# A minibinder against VapC20, change by change

The target was the 23S rRNA-specific endonuclease VapC20 from Mycobacterium tuberculosis: MIFVDTSFWAALGNAGDARHGTAKRLWASKPPVVMTSNHVLGETWTLLNRRCGHRAAVAAAAIRLSTVVRVEHVTADLEEQAWEWLVRHDEREYSFVDATSFAVMRKKGIQNAYAFDGDFSAAGFVEVRPE

The starting design was a 71-residue minibinder: DEEIEKAFKEILSGDDFGEKFIETIKALNSIERALEEAGSDNKEALKKVRRRKEILDKVFLERFINWKGNQ

Predicted structure:
Amino acid sequence: MIFVDTSFWAALGNAGDARHGTAKRLWASKPPVVMTSNHVLGETWTLLNRRCGHRAAVAAAAIRLSTVVRVEHVTADLEEQAWEWLVRHDEREYSFVDATSFAVMRKKGIQNAYAFDGDFSAAGFVEVRPE
Amino acid sequence: DEEIEKAFKEILSGDDFGEKFIETIKALNSIERALEEAGSDNKEALKKVRRRKEILDKVFLERFINWKGNQ
């Protein structure tokens, strides 16, 4: 099972992104189960709307209706766990969305992420790469 | 199945493919729910609807990863 971060969605949906080719290679490897969260998709909307325009953002938002991508809805309990985690962890600029992703991954027993910015690795997860 | 994939590629051919996917997948989801509520005699129809959702999703994701409308 793979958790997909905002940085991966943004790279996958934008041919101009430096990580686009890597994202396509990872996607083509056909992982058995792909999960993301409603918070990640919301952040992806915001990023793509700003960088690529409204139609790109709508295409990213359409992922929430995919039968291939499992979208976890972050509960109030998981959000509270994310806040508590953030208070304890000042070693990096972790975002709120990152902390909610970590809480989902801990709850589901997920170790592997499609993510590019090093935060998942710093938090003790595996940022998967080709090869 | 190749005829259905061709039809979905046509539906998703424009720059509005995200909007078209949302419209189409929601329609298929409504049909699927109606068949599930109608009972067990709809197993073949359910299988066909679920297959069409898989094909639509594949076409959408291929369009998403290959979209060159950005700078």
């Amino acid at each position: 099972m793979i958790f997909v971060d905002t940085s991966f969605w943004a790279a996958l949906g934008n041919a101009g992104d430096a990580r686009h080719g890597t994202a396509k290679r990872l996607w083509a490897s056909k992982p058995p189960v792909v999960m993301t969260s409603n918070h990640v998709l919301g952040e992806t909307w915001t990023l793509l709307n700003r960088r690529c325009g409204h139609r790109a953002a709508v295409a990213a938002a359409a992922i929430r209706l995919s039968t291939v991508v499992r979208v976890e809805h972050v509960t109030a309990d998981l959000e509270e766990q994310a806040w508590e985690w953030l208070v304890r962890h000042d070693e990096r600029e972790y975002s709120f969305v990152d902390a909610t992703s970590f809480a989902v991954m801990r709850k589901k027993g997920i170790q592997n992420a499609y993510a590019f910015d090093g935060d998942f690795s710093a938090a003790g997860f595996v940022e998967v790469r080709p090869e | 199945d190749e005829e259905i994939e061709k039809a979905f590629k046509e539906i998703l051919s424009g720059d509005d493919f995200g909007e078209k996917f949302i419209e189409t997948i929601k329609a298929l989801n409504s049909i699927e729910r109606a068949l599930e509520e109608a009972g067990s005699d709809n197993k073949e129809a359910l299988k066909k609807v679920r297959r069409r959702k898989e094909i639509l999703d594949k076409v959408f994701l291929e369009r998403f990863i290959n979209w060159k409308g950005n700078q």

The site combined a largely nonpolar helix, around target Ala59, Ala62, Ile63 and Leu65, with a neighbouring surface formed by target Leu12, Gly13 and Trp27. The binder's second helix lay against that target helix, while its third reached across both areas and ended in a short tail.

All structures and binding outcomes here were computed, not measured. Each variant was built on the best design so far, called the working design, and compared with it.

## The third helix and its neighbours

With Leu61→Ile/Phe64→Gln, predicted binding fell sharply. Binder Leu61 had rested on target Trp27 and Val68, and binder Phe64 on target Leu12, Gly13, Ala59, Ala60 and Ile63. The variant could not be placed reliably, so its contacts were unknown. A polar amide probably suited that nonpolar patch poorly, although the two changes were not separated. Neither was kept.

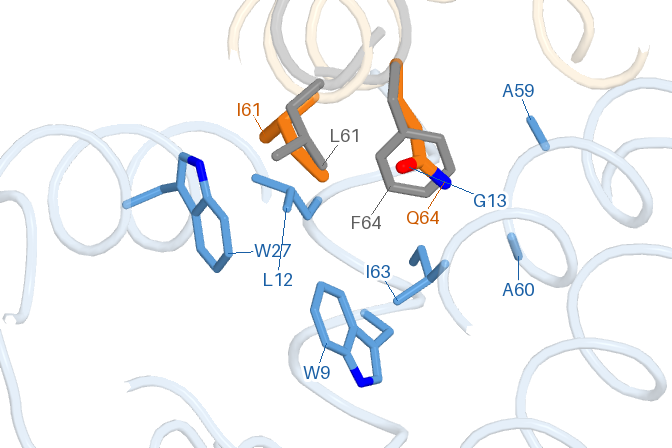
Leu61→Ile/Phe64→Gln near target Leu12, Trp27 and Ile63, with old side chains gray, new ones orange and target residues blue. These views use one predicted model apiece and draw its polar contacts as dashes; some don't hold up in repeat predictions, and the text doesn't count them.

The verdict on Ile22→Met/Ile65→Phe/Asn70→Gln was a greatly impaired binder, as modelled. Met22 preserved contact with target Ala62 and Leu65, Phe65 added target Lys24 and Trp27, and Gln70 reached target Arg55. These contacts did not explain the decline, and the starting design stayed in place.

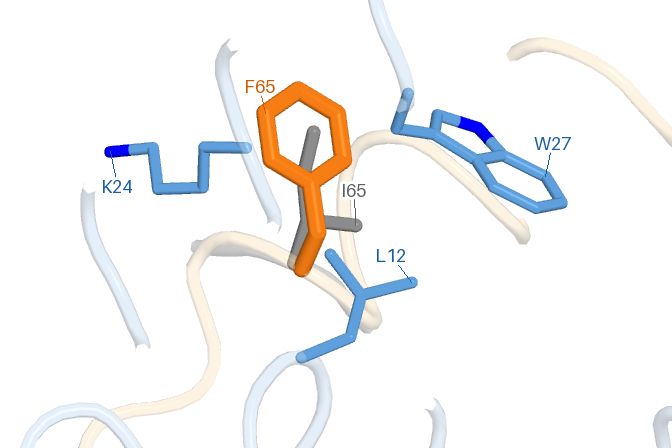
Ile65→Phe beside target Leu12, Lys24 and Trp27.

Phe64→Tyr/Trp67→Phe appeared slightly beneficial to predicted binding. Tyr64 retained the old ring's packing and added a hydrogen bond to the backbone of target Trp9. Phe67 stayed on target Ala56, left Arg55 and formed a backbone hydrogen bond with Ala15, while binder Asn66 lost its bond to target Lys24. Either new bond may have helped, and both changes entered the working design.

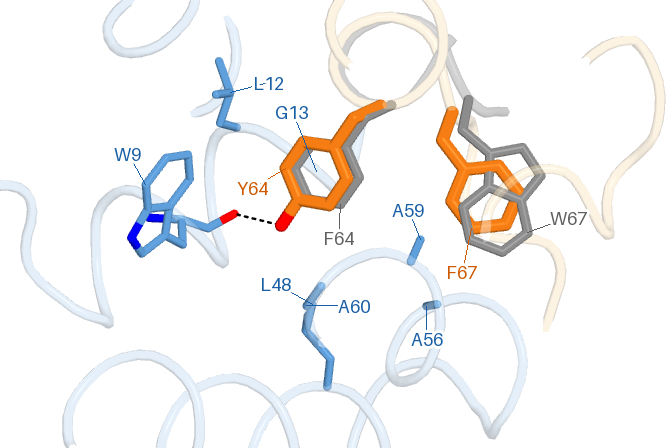
Phe64→Tyr/Trp67→Phe among target Trp9, Leu12, Ala56 and Ala59.

Predicted binding went up with Ile25→Met/Lys26→Arg/Leu61→Trp/Ile65→Lys. Where leucine had met only target Trp27 and Val68, the binder's new Trp61 also reached target Trp9, Leu12, Ile63, Ser66 and Val69, and hydrogen-bonded to Ser66. An indole offers both a broad nonpolar face and a donor, which plausibly suited this pocket. Met25 and Arg26 drew back from target Leu65, and Lys65 exchanged packing on target Lys24 and Trp27 for a backbone bond to target His20. Trp61 seemed the likeliest contributor, though it was not isolated, and all four changes were carried forward.

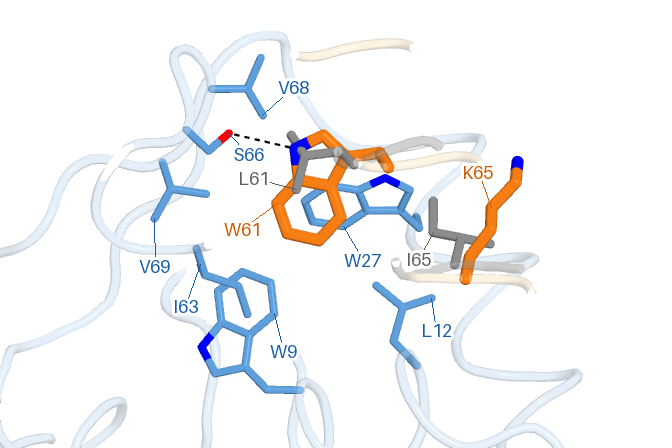
Leu61→Trp/Ile65→Lys with target Trp9, Leu12, Trp27 and Ser66.

For Trp61→Leu/Phe67→Trp, the computed verdict was an impaired binder. Leu61 held only target Trp27, giving up the rest of the pocket and the bond to target Ser66. Trp67 gained target Ala59 but lost the backbone bond with target Ala15. The emptier pocket was the more probable cause, and the variant was dropped.

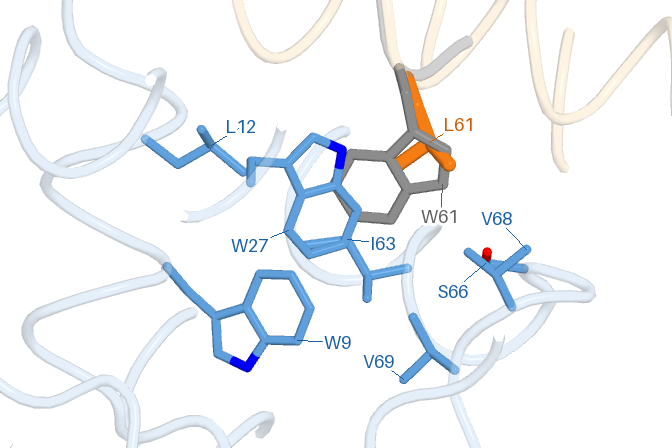
Trp61→Leu facing target Trp27, Ile63 and Ser66.

Met25→Ile/Tyr64→Phe seemed inconsequential for predicted binding and was not adopted. Ile25 restored packing against target Leu65, and Phe64 covered the same patch as tyrosine without the bond to target Trp9. Unless the changes offset each other, the ring at binder position 64 mattered more than its hydroxyl.

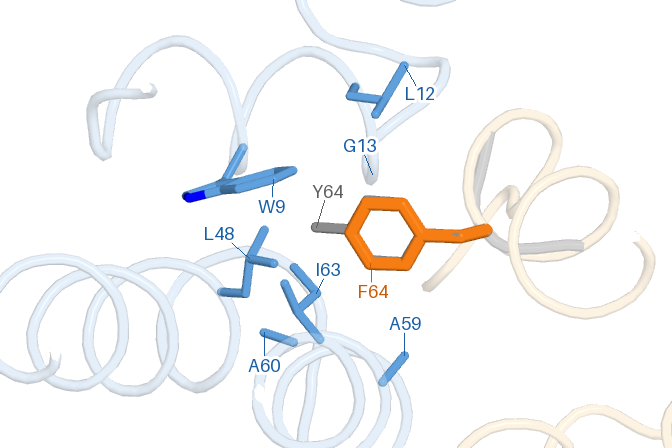
Tyr64→Phe near target Trp9, Leu12, Gly13 and Ile63.

With Lys26 already replaced by arginine, the next variant was Arg26→Gln/Trp61→Val, and modelled binding went down steeply. Gln26 removed a positive charge from beside target Arg64, but Val61 kept only target Trp27 among the indole's partners. Any electrostatic relief was apparently outweighed by a small, branched residue that filled the pocket poorly and generally disfavors helices. The working design stood.

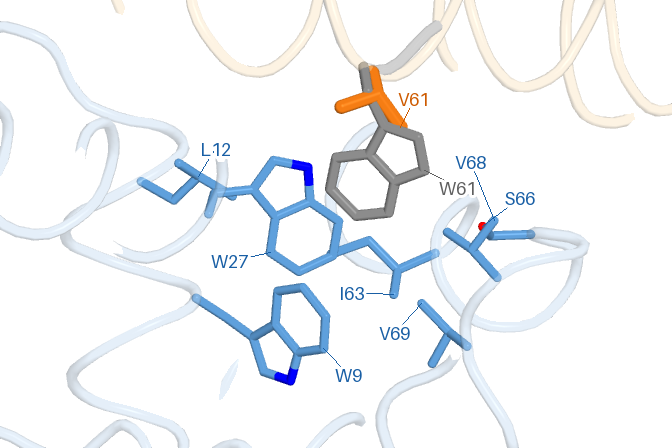
Trp61→Val opposite target Trp27, Ser66 and Val68.

## The second helix and the adjoining surface

Ile22→Phe/Phe60→Trp was judged a much poorer binder in the prediction and was discarded. Phe22 extended from target Ala62 and Leu65 onto Val58 and Ala61, while Trp60 kept the existing contacts with target Ala62 and Ile63. The binder's tail lost contacts with target Cys52 and Arg55. Larger rings may have fitted badly between closely apposed helices, despite touching more residues.

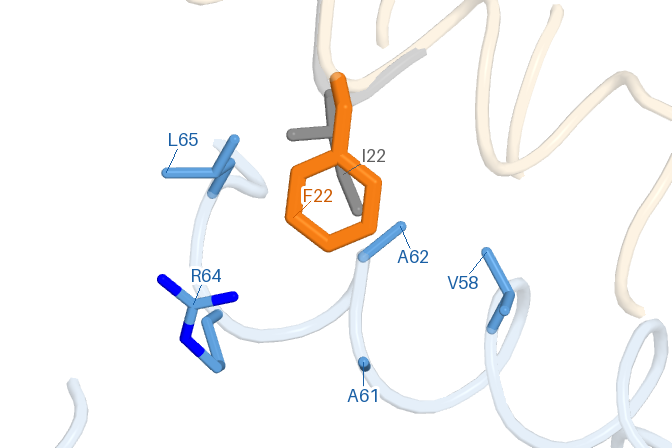
Ile22→Phe against target Val58, Ala61, Ala62 and Leu65.

Phe21→Trp/Met25→Tyr/Lys65→Asn appeared strongly detrimental to predicted binding. Binder Trp21 and Asn65 kept their predecessors' partners, and Tyr25 gained packing and a hydrogen bond to the backbone of target Leu65. Elsewhere, contacts with target Thr67 and Arg55 and the backbone bond to Cys52 disappeared. Crowding along the second helix was possible, but the contacts gave no clear cause. Nothing was retained.

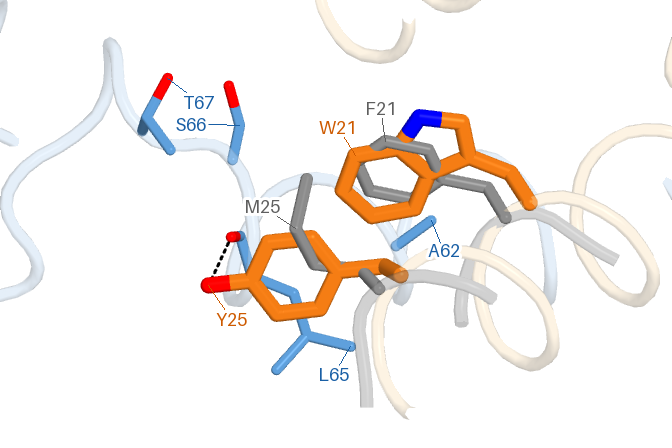
Phe21→Trp/Met25→Tyr beside target Ala62, Leu65, Ser66 and Thr67.

Expected binding went down with Phe21→Tyr/Trp61→Tyr/Lys65→Gln, which was set aside. Tyr21 lost target Leu65 and Ser66, whereas Gln65 added target Lys24. Tyr61 still hydrogen-bonded to target Ser66 but no longer reached target Trp9, Leu12, Ile63 or Val69. Reduced packing at either aromatic position could have accounted for the result.

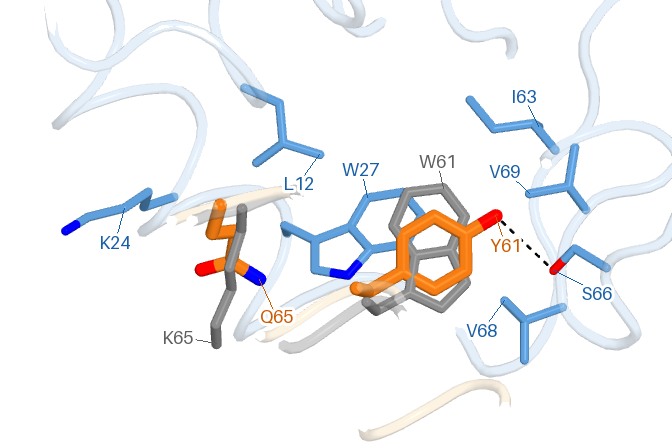
Trp61→Tyr/Lys65→Gln with target Leu12, Lys24, Trp27 and Ser66.

The verdict on Asp16→Glu/Lys65→Arg was an equivalent binder, by prediction. The longer Glu16 turned a glancing contact with target Arg55 into a salt bridge, and Arg65 added packing on target Lys24. A salt bridge at the rim competes with water, which may explain the lack of benefit. The working design was unchanged.

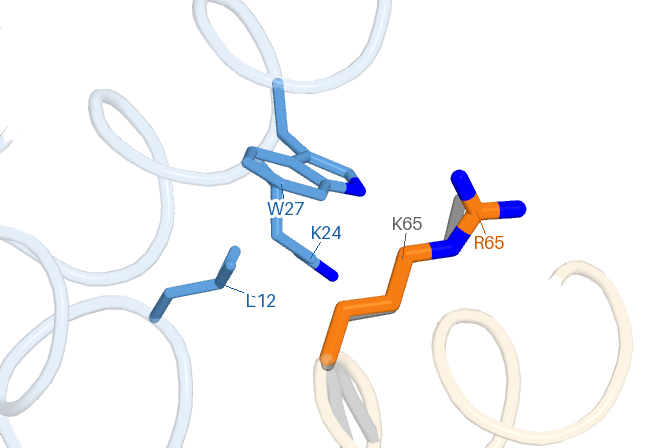
Lys65→Arg near target Leu12, Lys24 and Trp27.

Asp16→Glu/Phe17→Lys/Ile22→Trp looked severely harmful to modelled binding and was rejected. No dependable arrangement of the complex emerged. Binder Phe17 had covered target Ala59, and binder Ile22 had lain on target Ala62 and Leu65. Since Glu16 had just been tolerated, suspicion fell on the charge at 17, the bulk at 22, or both.

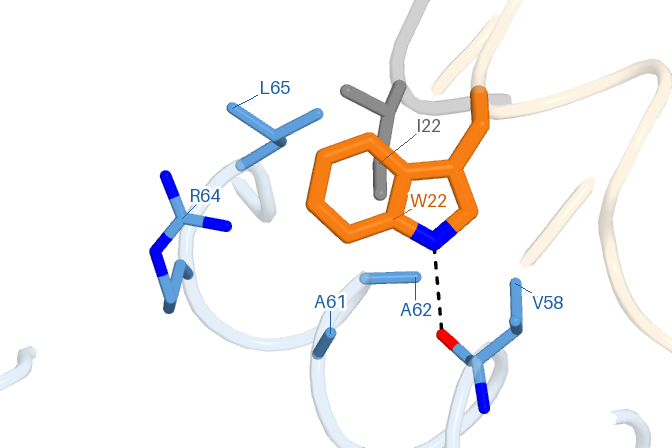
Ile22→Trp by target Val58, Ala62 and Leu65.

## The tail and the helix leading into it

With Ala7→Ser/Tyr64→Phe/Lys65→Met/Gly69→Pro, predicted binding stayed about level. Binder Ser7 had no lasting target contact, and Phe64 again lacked the bond to target Trp9. Met65 added target Lys24 and Trp27, and Pro69 settled on target Asn14 and Cys52, while binder Asn70 let go of that cysteine. Gains and losses may have cancelled, and the variant was not taken forward.

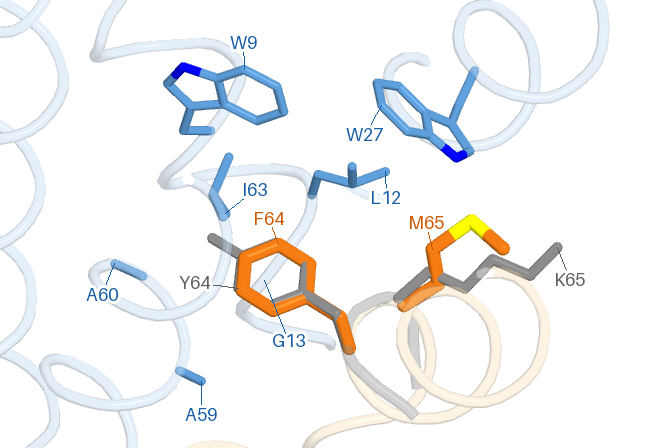
Tyr64→Phe/Lys65→Met among target Trp9, Leu12, Trp27 and Ile63.

Gly69→Val/Asn70→Met came out as a comparable binder in the calculation and was not kept. Glycine had only grazed target Cys52, whereas Val69 lay against both it and target Asn14. Met70 gave up the backbone bond and packing with the same cysteine, so the tail seemed to trade one modest attachment for another.

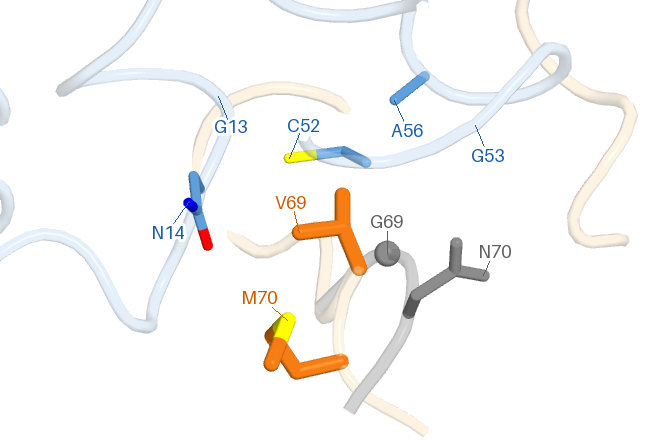
Gly69→Val/Asn70→Met beside target Asn14 and Cys52.

Trp61→Phe/Tyr64→Leu/Lys65→Ile appeared detrimental to predicted binding. Phe61 retained target Trp27, Ile63 and Ser66 but could not donate the indole's hydrogen bond, and Leu64 touched only target Gly13. Binder Asp57 also lost a hydrogen bond to target Thr67. Ile65 added target Lys24 and Trp27, apparently too little to compensate for smaller side chains at 61 and 64. The working design remained.

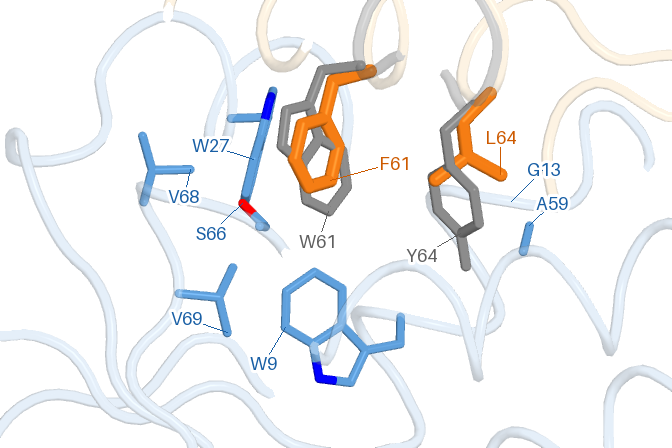
Trp61→Phe/Tyr64→Leu with target Trp9, Gly13, Trp27 and Ser66.

Computed binding hardly moved with Lys68→Tyr/Gly69→Ile. Faint contacts became packing, Tyr68 on target Ala15 and Ile69 on target Asn14 and Cys52. Meanwhile binder Phe67 left target Arg55, and binder Asn70 left target Cys52. Extra bulk seemed merely to redistribute the tail's contacts, and neither change was adopted.

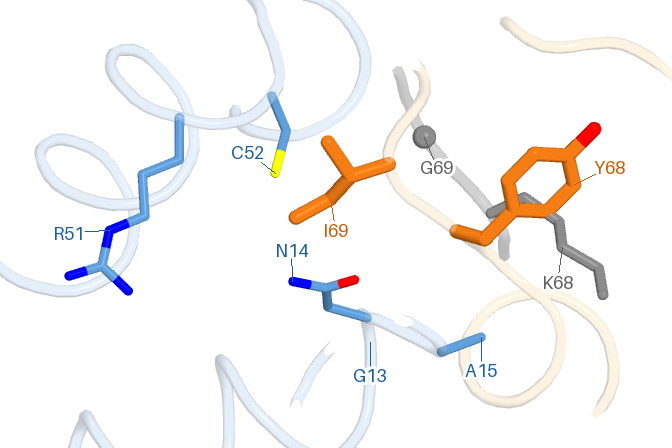
Lys68→Tyr/Gly69→Ile near target Asn14, Ala15 and Cys52.

For Lys65→Ala/Phe67→Trp, the predicted verdict was an equivalent binder, leaving the working design as it was. Even alanine preserved the contact with target Leu12 and the backbone bond to target His20, suggesting that a long side chain was unnecessary. Trp67 again swapped the bond with target Ala15 for packing on target Ala59. Its tolerance here pointed to Leu61 as the problem in the earlier pairing.

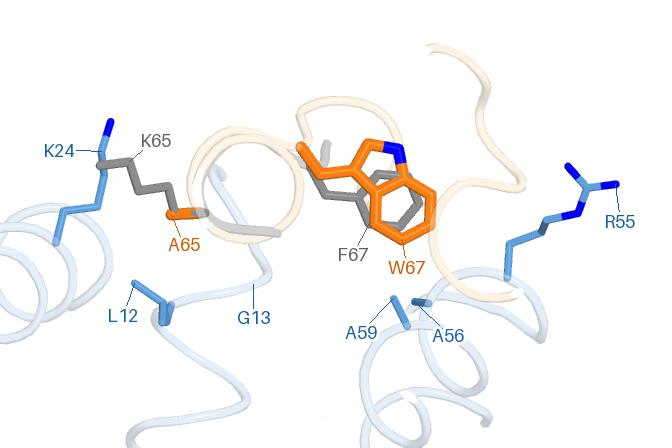
Lys65→Ala/Phe67→Trp with target Leu12, Arg55, Ala56 and Ala59.

Ile4→Val/Glu23→Lys/Gly69→Pro appeared beneficial to predicted binding, and all three changes were kept. Binder positions 4 and 23 had no persistent target contact before or after. Pro69 rested on target Asn14 and Cys52, binder Lys68 met target Ala15, and binder Asn66 bonded to target Lys24, although other tail contacts with target Arg55 and Cys52 were lost. Proline may have steadied the tail, but it had also appeared in a neutral variant, so the contacts alone did not explain the gain.

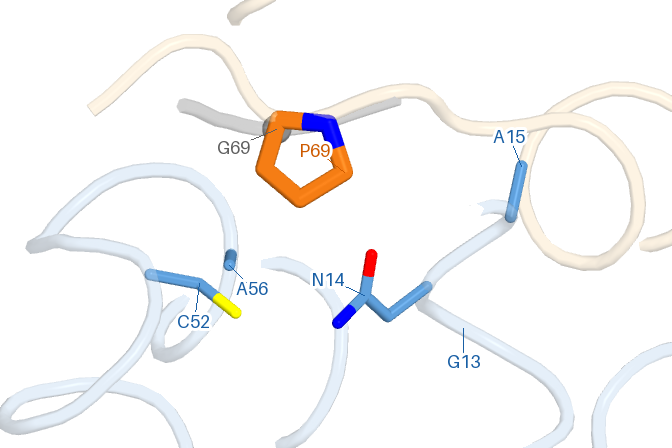
Gly69→Pro beside target Asn14, Ala15 and Cys52.

## The whole interface

That variant was the best overall, with far better predicted binding than the starting design: DEEVEKAFKEILSGDDFGEKFIKTMRALNSIERALEEAGSDNKEALKKVRRRKEILDKVFWERYKNFKPNQ

It carried Ile4→Val/Glu23→Lys/Ile25→Met/Lys26→Arg/Leu61→Trp/Phe64→Tyr/Ile65→Lys/Trp67→Phe/Gly69→Pro.

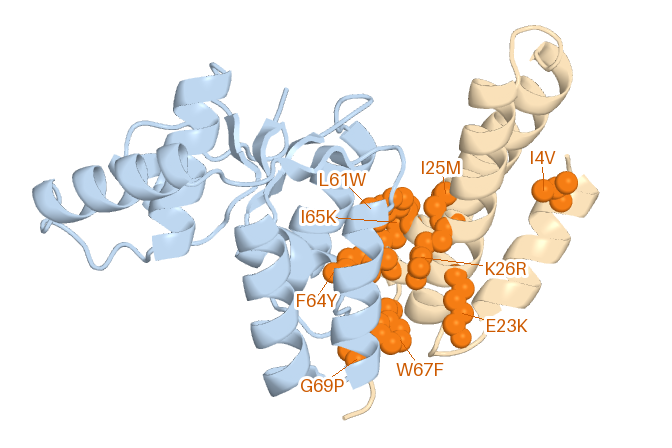
The final complex, with the target pale blue, the binder pale orange and side chains that differ from the start as orange spheres.

The predictions favored aromatic anchors on the binder's third helix: tryptophan at 61, spanning the pocket by target Trp27 and bonding to target Ser66, and tyrosine or phenylalanine at 64, over target Leu12, Gly13 and Ala59. Binder Asp57 supplied hydrogen bonds to target Ser66 and Thr67, though it was never varied. Against the target's alanine-rich helix, the favored binder residues were the original nonpolar Phe17, Phe21, Ile22 and Phe60. Binder position 65 and the tail accepted varied side chains, and extra contacts there seldom improved the prediction.

The changes to avoid, each inferred from variants carrying more than one, were shrinking Trp61, removing the ring at 64, placing a charge at 17, and replacing the residues at 21, 22 or 60 with longer or bulkier ones.